The target is a flavin reductase from Eubacteriaceae: MKKWRCTVCGYQYEGDTSPEKCPICGVGPNKFVLVEEIPDDLPDKEREAIQGLLFNVSYGLYIISSILDEKLNGMVSNTFIQIANTPLKASVCLGKETLTSEYVRESGVFGVSMLGKDNRSLISHFGCQSGRDVDKFKTLSYITGEKTGCPGLLETLCFVECEVEQTIDLGTHYMFIGKVVDGDGFSKEEPMTYAYYQTTQ

The starting design is an 82-residue minibinder: MRRVVFEELEALFARAAASGLFEPDEAATLASFAAAFRRLSDPSLFKKFRKAMDSMILALLRKDPEAQEEYFEIIARYEAQQ

The site is a patch of strands and loops taking in target residues K138 to I143, L154 and E155, and G183 to E189. The binder meets it with helix 2, helix 3 and the loop between them. Every mutation is in the binder, and every residue numbered above 100 is the target's.

All structures and binding outcomes here are computed predictions, and none comes from an assay. Each round modifies the best design so far, called the reference, and is compared with it.

Problem: Can I order S32→N without worrying about losing binding?

Solution: No, predicted binding drops. On helix 2, serine nestles against target L140 and S141 and hydrogen-bonds to S141 and E155. Asparagine keeps the backbone bond to S141, but its side chain bonds to the T139 backbone instead. The binder shifts, and its D25 loses a salt bridge to target K138. The longer side chain seems a poor match for this close polar network, so S32 stays.

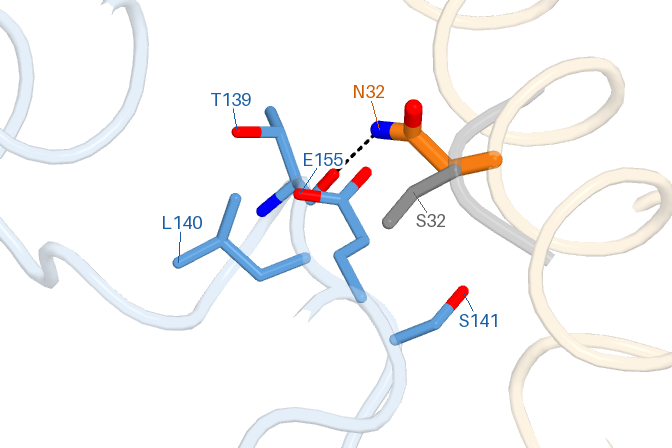
S32→N beside target T139, L140, S141 and E155, with the old side chain gray, the new one orange and target residues blue. Each close-up shows one of several predicted models, with close polar atoms joined by dashes; the text counts only contacts that most of the models share.

Problem: Before I put R39→H + L40→K on the order sheet, does the pair hurt binding?

Solution: No, it is predicted to help. At the end of helix 2, histidine gives up arginine's salt bridges to target E155 and E189 but still rests against E189. In the loop, lysine touches target F186, as leucine does. The binder resettles, bringing its L45 against F186 too. Neither mutation can take the credit alone, and both enter the reference.

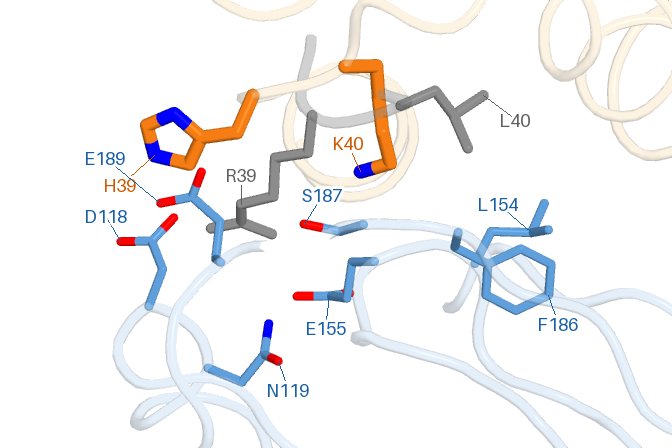
R39→H + L40→K among target residues including L154, E155, F186 and E189.

Problem: So if I introduce T29→F, does binding go down?

Solution: Yes, modelled binding drops sharply. In this reference, the helix 2 threonine only grazes target K138 and T139, while phenylalanine lies across T139, L140 and S141. The ring may cover polar backbone groups without offering them a hydrogen bond. T29 stays.

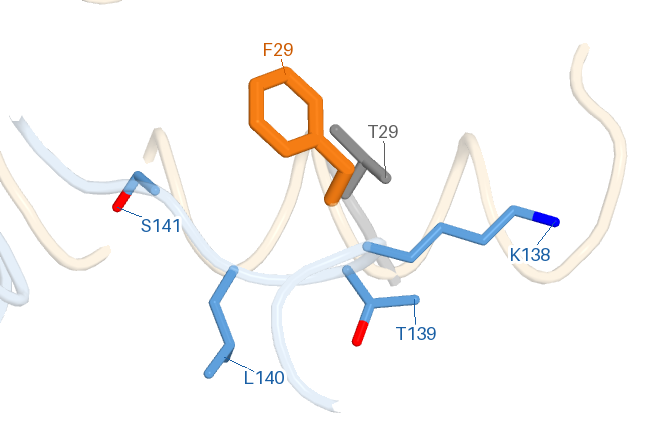
T29→F beside target K138, T139, L140 and S141.

Problem: Can the A52→Q variant out-bind the reference?

Solution: Yes, the prediction says it can. Alanine on helix 3 hardly reaches the target, whereas glutamine leans on T144 and hydrogen-bonds to its backbone. A long side chain ending in an amide plausibly suits this exposed stretch of strand. Binder T29 also recovers its bond to the K138 backbone. Q52 is carried forward.

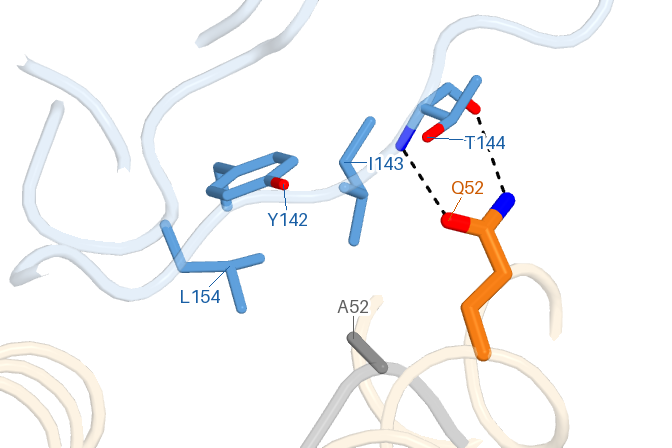
A52→Q beside target Y142, I143, T144 and L154.

Problem: Does M53→N favour binding or disfavour it?

Solution: It strongly disfavours predicted binding. Methionine on helix 3 presses against target L154, while asparagine only brushes L154 and Y142. A short polar group is probably a poor substitute beside that greasy leucine. M53 stays.

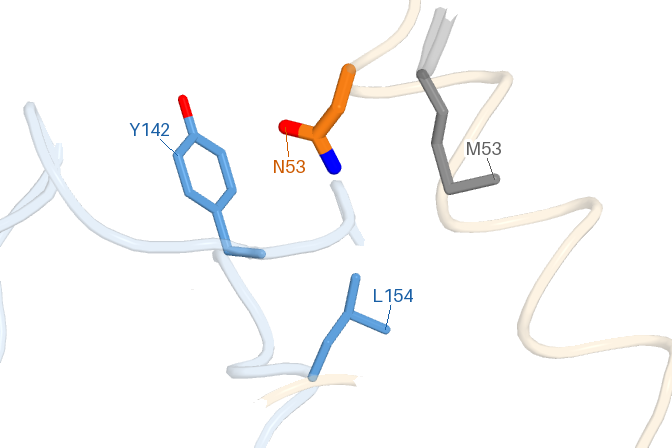
M53→N near target Y142 and L154, with the old binder laid onto the new pose.

Problem: Does T29→Q + D42→G render the binder less effective?

Solution: No, it is predicted to be about equally effective. Glutamine trades threonine's hydrogen bond to the target K138 backbone for one to the L140 backbone, which may be why it is tolerated here when phenylalanine is not. Loop position 42 makes only glancing contact before and after. Neither mutation is kept.

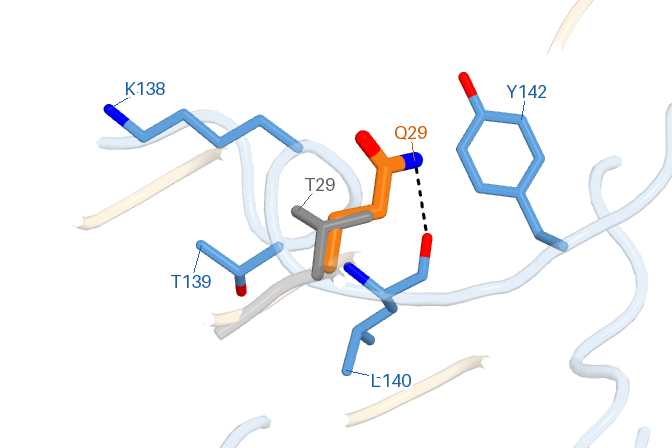
T29→Q beside target K138, T139, L140 and Y142.

Problem: Can I order Q52→F without worrying about losing binding?

Solution: No, binding is expected to fall a long way. Phenylalanine spreads over target S141, Y142 and I143 but gives up glutamine's hydrogen bond to T144. Since glutamine beats both a small and a large nonpolar residue, the polar bond seems to matter more than filling space. Q52 stays.

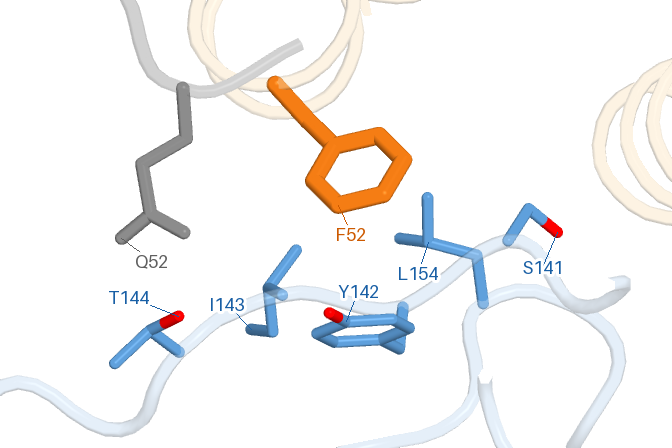
Q52→F beside target S141, Y142, I143, T144 and L154.

Problem: Before D42→Q goes on the order sheet, does it hurt binding?

Solution: No, it is essentially neutral in the prediction. Aspartate just skims target G185, and glutamine settles against G185 and F186. The added contact brings no clear benefit, so the reference keeps D42.

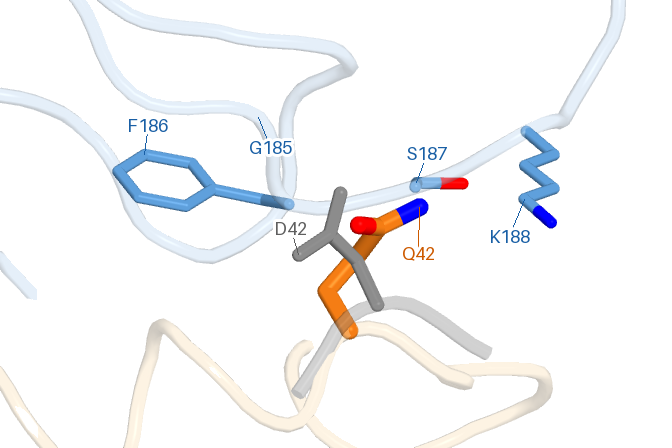
D42→Q beside target G185, F186, S187 and K188.

Problem: If I introduce F49→Y, does binding go down?

Solution: No, computed binding holds about steady. Tyrosine preserves this helix 3 position's contacts with target I143 and D184, reaches F186 and hydrogen-bonds to D184. That bond may only repay the cost of taking the hydroxyl out of water. F49 stays.

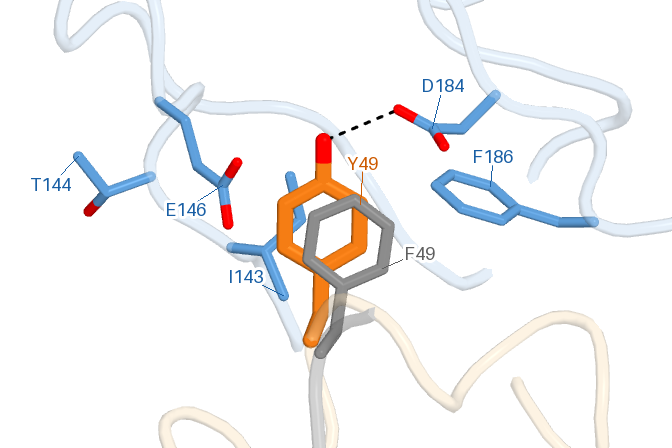
F49→Y beside target I143, T144, E146, D184 and F186.

Problem: Can the K40→M variant out-bind the reference?

Solution: Yes, it is predicted to. Lysine here hydrogen-bonds to the backbone of target L154 and T156 and touches F186 and S187. Methionine drops those bonds and sits against L154 and F186, a hydrophobic pair that likely suits a flexible, uncharged chain. Binder F33 also gains contact with L154, and H39 bonds to target D118. M40 joins the reference.

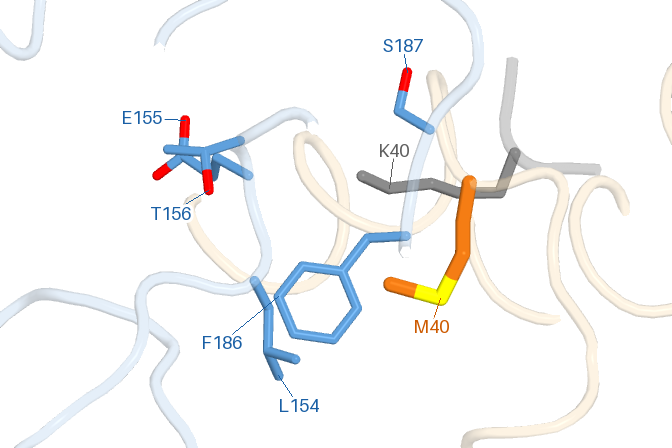
K40→M beside target L154, E155, T156, F186 and S187.

Problem: Does F33→Y + F49→M favour binding or disfavour it?

Solution: The pair disfavours modelled binding. On helix 2, tyrosine still touches target S141 and L154 and adds a hydrogen bond to the Y142 backbone. Methionine keeps F49's contacts with I143 and E146 but loses D184, and the bond from binder H39 to D118 disappears. Either mutation could be responsible, and neither is kept.

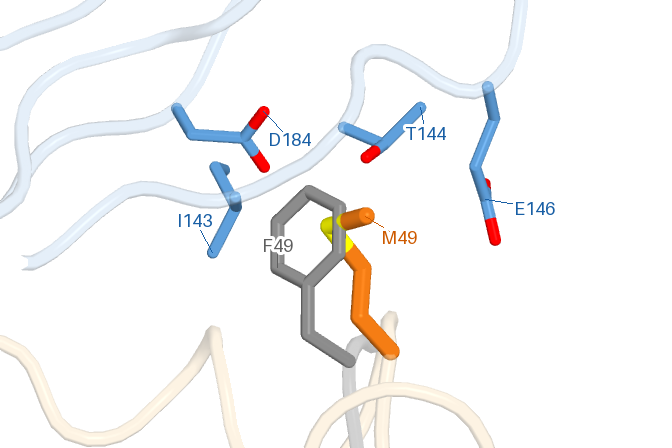
F49→M beside target I143, T144, E146 and D184.

Problem: Does R50→L render the binder less effective?

Solution: Yes, it is predicted to be far less effective. Neither residue at this helix 3 position makes lasting contact with the target, so direct contacts do not explain the result. Elsewhere, binder H39 loses contacts with D118 and S187, and M40 leaves L154, which hints at an indirect effect on how the binder sits. R50 stays.

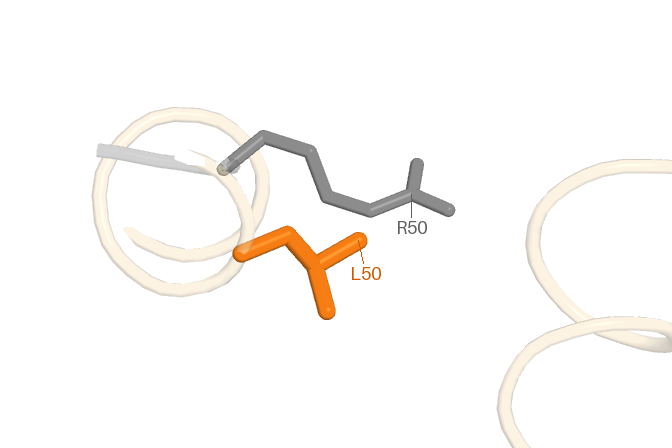
R50→L, with no target residue close enough to draw.

Problem: Can I order R2→S without worrying about losing binding?

Solution: Yes, binding is expected to hold steady. This position lies in a loop at the start of the binder, where neither side chain engages the target. The reference is unchanged.

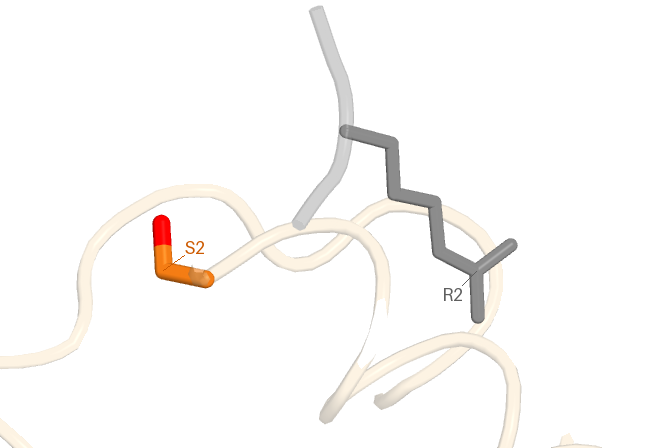
R2→S, with the old binder laid onto the new pose and no target residue near enough to draw.

Problem: Before I put L21→F + K51→R on the order sheet, does the pair hurt binding?

Solution: No, the computed effect is essentially neutral. Loop position 21 stays hydrophobic, position 51 on helix 3 stays positive, and neither has a consistent target partner before or after. The pair is not carried forward.

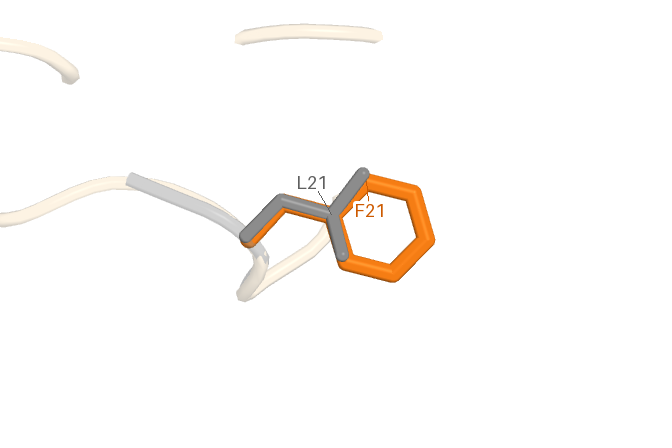
L21→F, with no target residue close enough to draw.

Problem: So if I introduce D42→S + L45→G, does binding go down?

Solution: Yes, predicted binding falls steeply. Serine keeps the backbone hydrogen bond that D42 now makes with target F186 and adds a bond to G185. Glycine removes the side chain that rests on target L154 and may also loosen helix 3. Position 42 tolerates other changes in earlier rounds, making L45→G the likelier cause, though it is not tested alone. Both mutations are dropped.

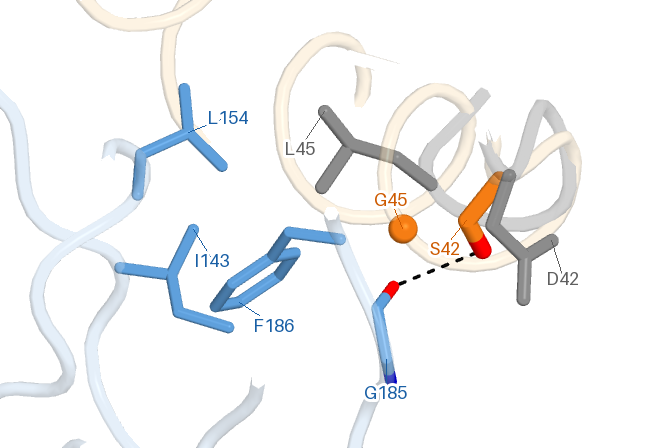
D42→S + L45→G beside target I143, L154, G185 and F186.

Problem: Can the F33→L + A36→F variant out-bind the reference?

Solution: No, it is predicted to fall far short. Leucine keeps F33's contact with target S141 but loses L154. One helical turn along, phenylalanine touches L154 and F186, where alanine fits against L154 and E155. The binder moves, and its D25 and T29 lose their bonds to K138. The new ring may wedge helix 2 out of place, but the two effects cannot be separated. Neither mutation is kept.

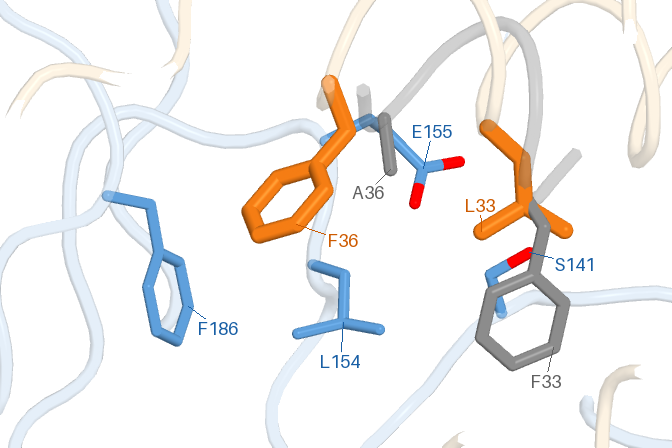
F33→L + A36→F beside target S141, L154, E155 and F186.

The best design overall carries R39→H + L40→M + A52→Q. It is predicted to bind far better than the start, and its interface is modelled with confidence.

Its sequence is: MRRVVFEELEALFARAAASGLFEPDEAATLASFAAAFRHMSDPSLFKKFRKQMDSMILALLRKDPEAQEEYFEIIARYEAQQ

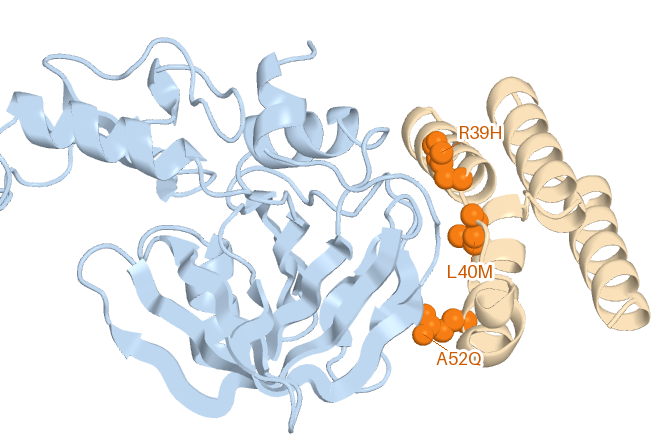
The final complex, with the target pale blue, the binder pale orange and side chains that differ from the start as orange spheres.

So what does this target want? Along target K138 to T144, the predictions favour polar side chains that can bond to exposed backbone: serine at binder position 32, glutamine at 52 and threonine at 29, where glutamine also appears acceptable.

Around target I143, L154 and F186, they favour hydrophobic cover from binder F33, a small A36, M40, L45 and a ring at 49, either phenylalanine or tyrosine. Methionine is also much preferred to asparagine at 53, although it is not among the final design's main contacts.

Polar contacts complete the modelled interface. Binder D25 pairs with target K138, K48 with D182 and D184, and H39 with D118, while the backbone of S41 and D42 bonds to that of F186. Their individual contributions are not isolated.

The predictions argue against phenylalanine at 29 or 52, asparagine at 32, and the paired changes that remove L45, replace F33 and F49, or enlarge A36. They also advise care away from the interface, since leucine at 50 is costly without any steady target contact.